Mutations at the interface of a nanobody and a bacterial antidote protein

The site on the target, a putative addiction module antidote protein from bacteria, posed a problem of mixed chemistry. Its helices carried aromatic and aliphatic side chains among several acidic ones, so a binder had to cover nonpolar surface while leaving carboxylates paired or solvated.

Target sequence: MEKIKTRPFDPARYLETEEDMAVYLTAALQEDDPALVGVVLGDIIRAYGMTQVAKLTGLSRTSLYKAFSADGNPSMGTVLKVIHALGISLSAARVPEAPAVSKTARKKPPKRVPASVPARATV

Starting nanobody (VHH, 125 residues): EVQLLESGGGLVQPGGSLRLSCAASGRTSSADATGWFRQAPGKGREFVATISLSDGTTYYGDSVKGRFTISRDNSKNTAYLQMNSLRAEDTAVYYCAAGFYVPFRGRRIFLALYWGQGTQVTVSS

Here is the predicted structure of the unmutated complex.
């Protein structure tokens, strides 16, 4: 059981830059859990500014709260509107496997452990 | 943003002990927790332990509870994993991770955002 400080824990407090937001979203996407992605986007929206995101996307604050909660199921269109407003773009890469070419020494160190299991832990 | 460097891995006999270190540098305010994960050959990554950087609360994976202890020295931005009573099945690459706890469905999840390069631990009879 966590020993609680006087204020609620809020991941938005640790998202100081747009790069922090992008790293956080990437980590959530790699967990393969849409509900977690929704919650994480909600945290990012609050860190960026709920009113500003609403303005940039044309969505109401209520719609953003609903869409980006643990119980929300935002459309891909809604997700794309939000991430573009935040200055984030999505790309796809093939999941690394035992390639025919085994010499990959020049790639940057990964920001995460090579993926075969999500990096989260319920505590 | 946050860079993590593990050290302390090596070869040890069953029943032995090792202490891993994870030194953090860069913008360390980007994380509120440090954790350890491990990956054995041919297996997926397994959660080992986390420690809250704000209040020191610890959590352990079931396979290591009672044998491993995570701790932190905030003045050095370094976390430690004391591994006692080591077994062959503890053989793995151990990765330090930094991140924070995410409230999710009435619980908390440690979500790792930054990773070290890993340090090999081999427990060999």
């Amino acid at each position: 059981m966590e020993k609680i400080k006087t204020r609620p824990f809020d991941p938005a407090r640790y998202l100081e830059t747009e790069e922090d937001m992008a790293v956080y979203l990437t980590a959530a996407l790699q967990e393969d859990d849409p509900a977690l992605v929704g919650v994480v986007l909600g945290d990012i929206i609050r860190a960026y500014g709920m009113t500003q995101v609403a303005k940039l996307t044309g969505l109401s604050r209520t719609s953003l709260y609903k869409a980006f909660s643990a119980d929300g199921n935002p459309s891909m269109g809604t997700v794309l509107k939000v991430i573009h407003a935040l200055g984030i773009s999505l790309s796809a890469a093939r999941v690394p496997e035992a390639p025919a070419v085994s010499k990959t020494a020049r790639k940057k160190p990964p920001k995460r452990v090579p993926a075969s299991v999500p990096a989260r832990a319920t505590v | 943003e946050v860079q993590l460097l593990e050290s302390g891995g090596g070869l040890v006999q069953p029943g032995g002990s090792l202490r891993l270190s994870c030194a953090a540098s860069g913008r360390t305010s980007s994380a509120d927790a440090t954790g350890w994960f491990r990956q054995a050959p041919g297996k997926g990554r397994e959660f080992v332990a986390t420690i809250s950087l704000s209040d020191g609360t610890t959590y352990y994976g079931d396979s290591v509870k009672g044998r491993f202890t995570i701790s932190r020295d905030n003045s050095k931005n370094t976390a430690y994993l004391q591994m006692n009573s080591l077994r062959a099945e503890d053989t793995a690459v151990y990765y330090c991770a930094a991140g924070f706890y995410v409230p999710f469905r009435g619980r908390r999840i440690f979500l790792a955002l930054y990773w070290g390069q890993g340090t090999q631990v081999t427990v060999s009879s």

All structures and outcomes below were computed predictions, and none was checked by experiment. Residues were numbered sequentially along each chain, without an antibody numbering scheme. Each mutant was built from and compared with the best design so far, called the reference.

Mutant 1. With asparagine in place of Tyr101 in CDR3, predicted affinity exceeded that of the starting design. The tyrosine had rested against target Phe9 and Val123, whereas asparagine only grazed Phe9. The binder shifted, releasing its residues 107 to 109 from the target's C-terminal tail, while its Ser30 gained a hydrogen bond to target Asp20 and its Leu111 reached target Leu36. Removing the ring may have allowed better seating on the helices. This mutant became the reference.

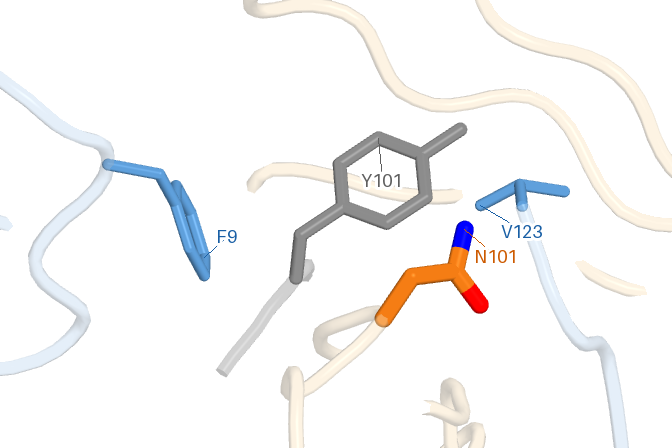
Asparagine in place of Tyr101, with target Phe9 and Val123; the old side chain is gray, the new one orange and the target's residues blue. Here and below, any dashes link polar atoms that lie close in one sampled model; the text counts only contacts that most of the models share.

Mutant 2. Lysine in place of Ala112 in CDR3 gave a binder predicted to be looser than the reference. Alanine had lightly touched target Ala27, and lysine formed a salt bridge with Glu31. However, the pose shifted and binder Phe100 lost target Pro11 and Leu15, so the ion pair perhaps failed to repay the disturbed packing. Alanine was kept.

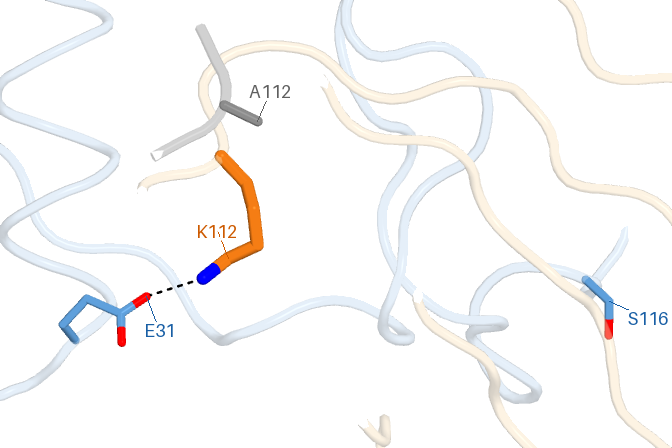
Lysine in place of Ala112, with target Glu31 and Ser116.

Mutant 3. Phenylalanine in place of Leu111 in CDR3 was computed to be strongly affinity-reducing. Leucine had fitted among target Tyr24, Ala27, Ala28, Glu31 and Leu36, of which phenylalanine retained only Tyr24 and Ala27. Binder Arg27 also lost its salt bridge to target Asp20. The rigid ring probably fitted this surface poorly and displaced the binder, and leucine stayed.

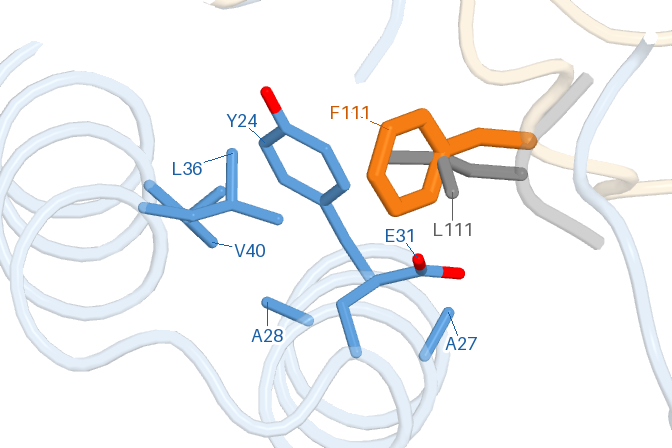
Phenylalanine in place of Leu111, with target Tyr24, Ala27, Ala28, Glu31 and Leu36.

Mutant 4. For tyrosine in place of Arg105 in CDR3, the predicted change in binding was a large decrease. Arginine had only brushed target Ala35, and tyrosine made no lasting contact. The pose shifted, separating binder Phe100 from target Pro11. The local contacts did not explain so large a loss, although a positive charge may have suited this acidic site. Arginine was retained.

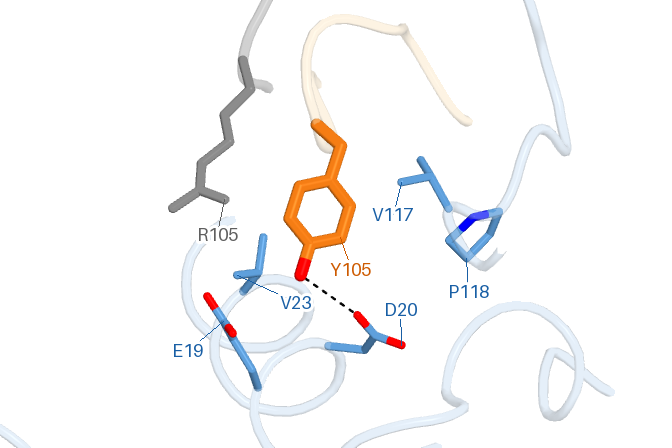
Tyrosine in place of Arg105, with the old binder laid onto the new pose and target Glu19, Asp20, Val23, Val117 and Pro118 drawn.

Mutant 5. When glycine was introduced in place of Asp32 in CDR1, modelled binding was greatly weakened. Aspartate had lain against target Phe9 and Tyr14 and hydrogen-bonded to the latter, while glycine kept only a marginal contact with Phe9. Removing the side chain likely cost packing and loosened the loop. The mutation was discarded.

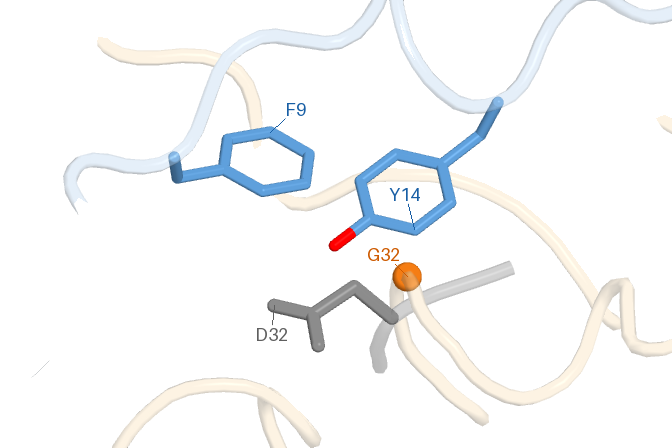
Glycine in place of Asp32, with target Phe9 and Tyr14.

Mutant 6. With isoleucine in place of Val102 and methionine in place of Leu113, both in CDR3, the binder showed a predicted gain in affinity. Isoleucine packed against target Tyr24 as valine had. Methionine preserved leucine's contacts with target Val23 and Tyr24 and extended to Asp20. Slightly longer nonpolar side chains may have filled the interface better, though their contributions could not be separated. Both were carried forward.

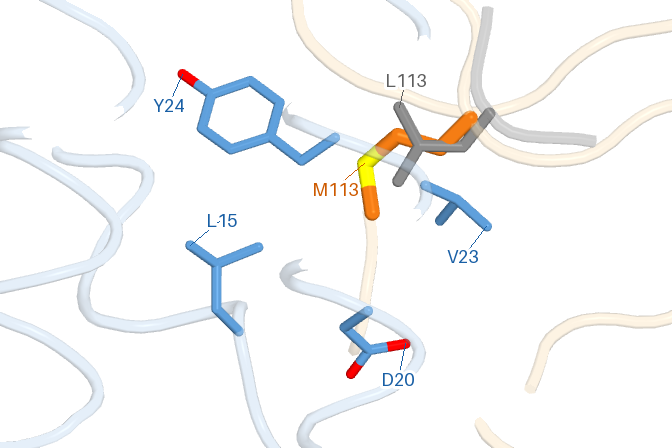
Methionine in place of Leu113, with target Leu15, Asp20, Val23 and Tyr24.

Mutant 7. With asparagine in place of both Arg105 and Tyr114 in CDR3, computed affinity trailed far behind that of the reference. By this stage Arg105 formed a salt bridge with target Asp33, and Tyr114 hydrogen-bonded to target Asp20 while covering Val23. Neither asparagine held a steady contact, presumably because the short, neutral amide supplied neither reach nor charge. Both mutations were dropped.

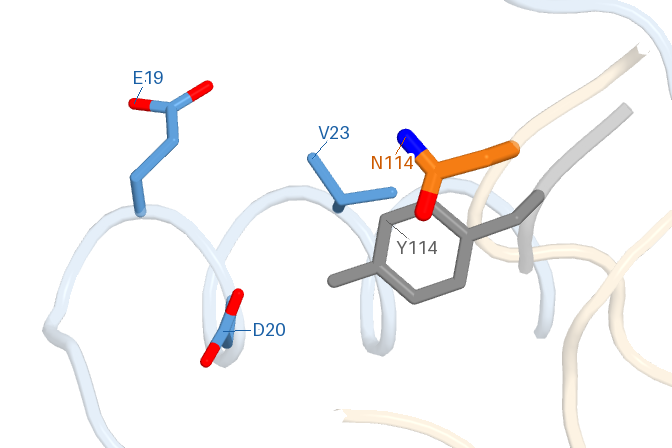
Asparagine in place of Tyr114, with target Glu19, Asp20 and Val23.

Mutant 8. Threonine in place of Ala31 in CDR1 gave a binder predicted to be tighter than the reference. Both residues merely skimmed target Tyr14. The pose shifted, and hydrogen bonds from binder Ser30 to target Asp20 and from binder Asp32 to target Tyr14 disappeared. The contacts did not account for the gain, but suggested that neither bond was essential. Thr31 joined the reference.

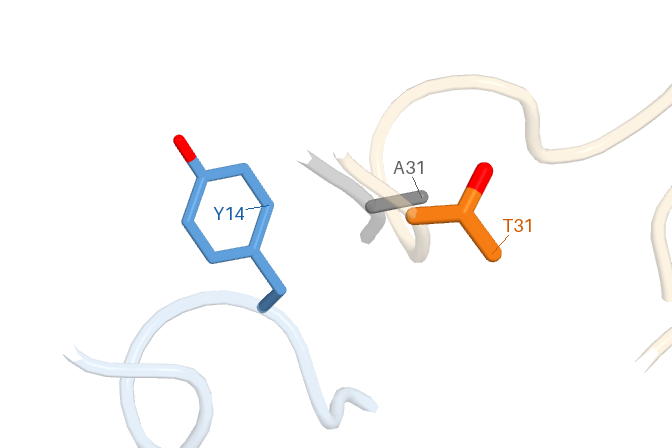
Threonine in place of Ala31, with target Tyr14.

Mutant 9. Tryptophan in place of Phe100 and arginine in place of Leu111, both in CDR3, were together predicted to reduce affinity sharply. Phenylalanine had covered target Phe9, Pro11, Tyr14, Leu15 and Tyr24. The binder now adopted a different pose, with tryptophan at target Asp33, Leu36 and Val39. Arginine left leucine's site for target Phe9 and Pro11, pairing with Asp43 but approaching the like-charged Arg46. Added bulk, charge or both probably disfavored the earlier pose, and neither mutation was kept.

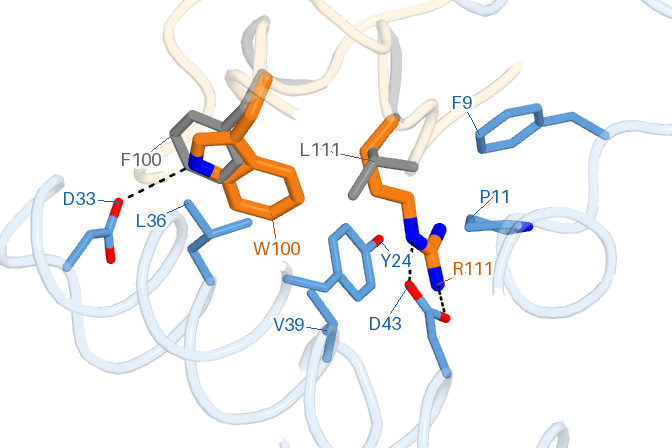
Arginine in place of Leu111 and tryptophan in place of Phe100, with the old binder laid onto the new pose and target Phe9, Pro11, Tyr24, Asp33, Leu36, Val39 and Asp43 drawn.

Mutant 10. For glutamate in place of Asp32 and proline in place of Asn101, the computed change in binding was a steep decrease. Glutamate still lay against target Phe9 and Tyr14, and proline engaged Phe9 more than asparagine had, so the contacts left the loss unexplained. The longer acid or proline's constrained backbone may have caused the accompanying shift in pose. The reference was unchanged.

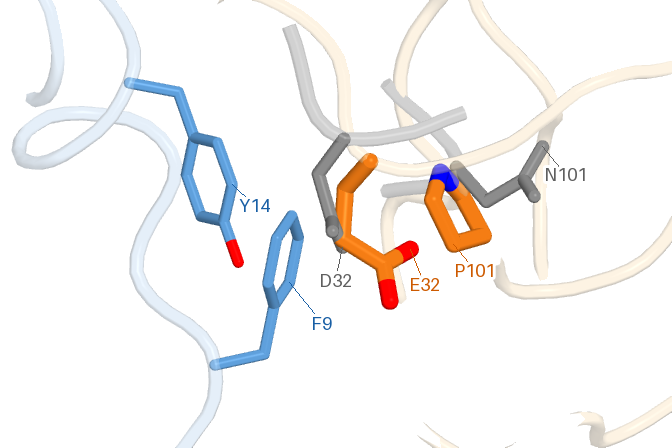
Glutamate in place of Asp32 and proline in place of Asn101, with target Phe9 and Tyr14.

Mutant 11. When leucine was introduced in place of both Phe100 and Asn101, predicted binding improved. Leu100 retained only target Tyr14 and Tyr24 from phenylalanine's broader footprint, and Leu101, like asparagine, scarcely met Phe9. As the pose shifted, binder Ile102 gained target Pro11 and binder Ile109 gained target Leu36, while binder Leu111 lost target Glu31. The pair may have let the loop as a whole settle better, and both were adopted.

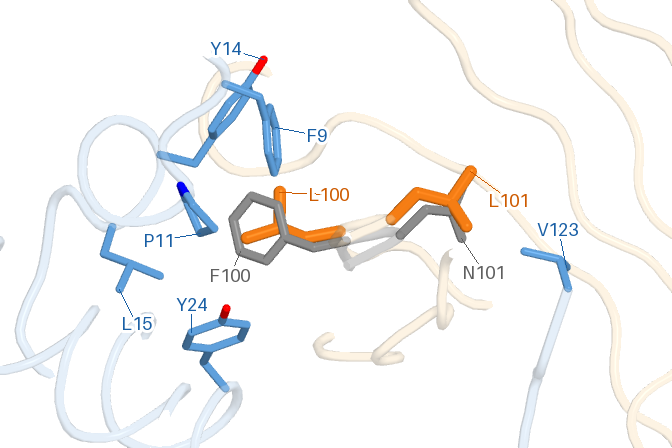
Leucine in place of both Phe100 and Asn101, with target Phe9, Pro11, Tyr14, Leu15 and Tyr24.

Mutant 12. With tyrosine in place of Leu101, restoring the starting residue, the binder showed a modelled loss in affinity. Contact with target Phe9 remained marginal, but the pose moved and binder Ile109 parted from target Glu31. As in mutant 1, tyrosine was the poorer option here, possibly through its effect on loop placement. Leucine remained.

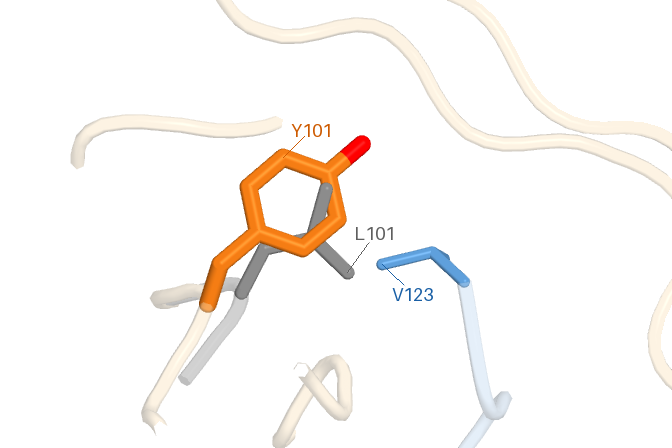
Tyrosine in place of Leu101, with target Val123.

Mutant 13. With methionine in place of Tyr114, expected affinity fell below that of the reference. The hydrogen bond to target Asp20 vanished, packing against Val23 dwindled, and binder Arg27 lost a hydrogen bond to target Thr17. A flexible nonpolar chain apparently could not replace a ring bearing a hydroxyl. Tyrosine was kept.

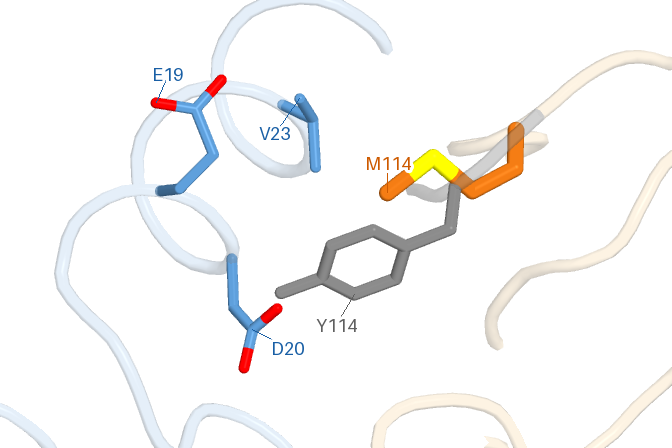
Methionine in place of Tyr114, with target Glu19, Asp20 and Val23.

Mutant 14. Leucine in place of Phe104 in CDR3 gave a binder predicted to be much looser. The ring had spanned target Asp33, Ala35 and Leu36, whereas leucine reached only Leu36. Binder Ile109 also exchanged target Glu31 and Leu36 for Arg120. The broad aromatic face seemed to cover this patch and support neighboring packing, and the mutation was rejected.

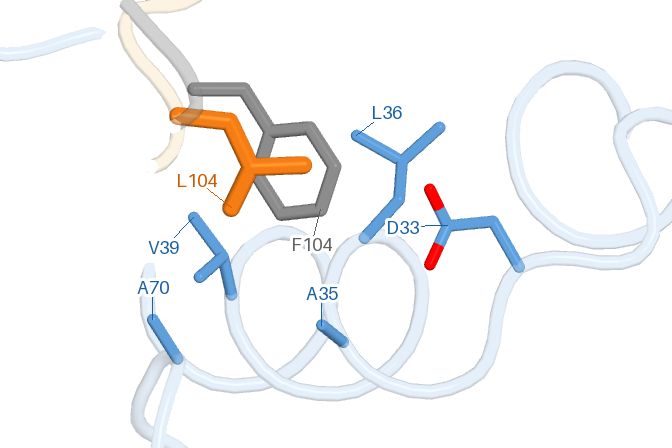
Leucine in place of Phe104, with target Asp33, Ala35, Leu36 and Val39.

Mutant 15. Serine in place of Leu111 was computed to lower affinity severely. Leucine had nestled against target Tyr24, Ala27 and Leu36, but the mutant could not be placed reliably on the target, so its contacts were unknown. A small polar side chain probably removed a central hydrophobic anchor. The reference stood.

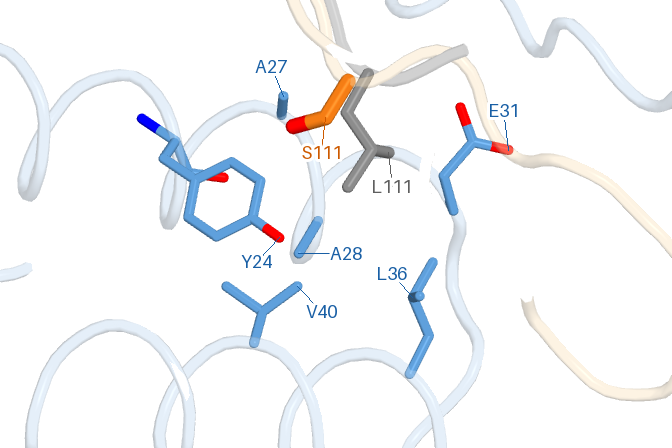
Serine in place of Leu111, with the mutant laid onto the earlier design's pose and target Tyr24, Ala27, Ala28, Glu31 and Leu36 drawn.

The best design overall was mutant 11, which was predicted to bind far better than the starting nanobody. It differed from the start in carrying Thr31, Leu100, Leu101, Ile102 and Met113.

Final sequence: EVQLLESGGGLVQPGGSLRLSCAASGRTSSTDATGWFRQAPGKGREFVATISLSDGTTYYGDSVKGRFTISRDNSKNTAYLQMNSLRAEDTAVYYCAAGLLIPFRGRRIFLAMYWGQGTQVTVSS

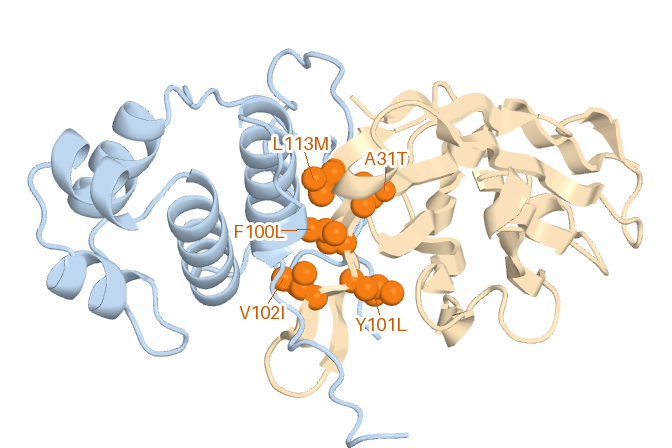
The whole final complex, with the target pale blue, the binder pale orange and the side chains that differ from the start as orange spheres.

The predictions favored a largely aliphatic CDR3 surface around target Tyr24, formed by binder Leu100, Ile102, Leu111 and Met113. The evidence was clearest for Leu111, since the other three arrived in paired mutations. Beside this core, the favored binder residues were an aromatic ring at 104 over target Ala35 and Leu36, arginine at 105 facing target Asp33, and tyrosine at 114 spanning target Asp20 and Val23. In CDR1, the predictions preferred threonine at 31 and aspartate at 32 beside target Tyr14, while binder Arg27, never mutated, paired with target Glu16 and Asp20. They disfavored an aromatic or small polar residue at binder position 111, tyrosine at 101 or 105, glycine at 32, lysine at 112, and removal of the ring at 104 or 114. Trp100 with Arg111, and Glu32 with Pro101, were disfavored as pairs.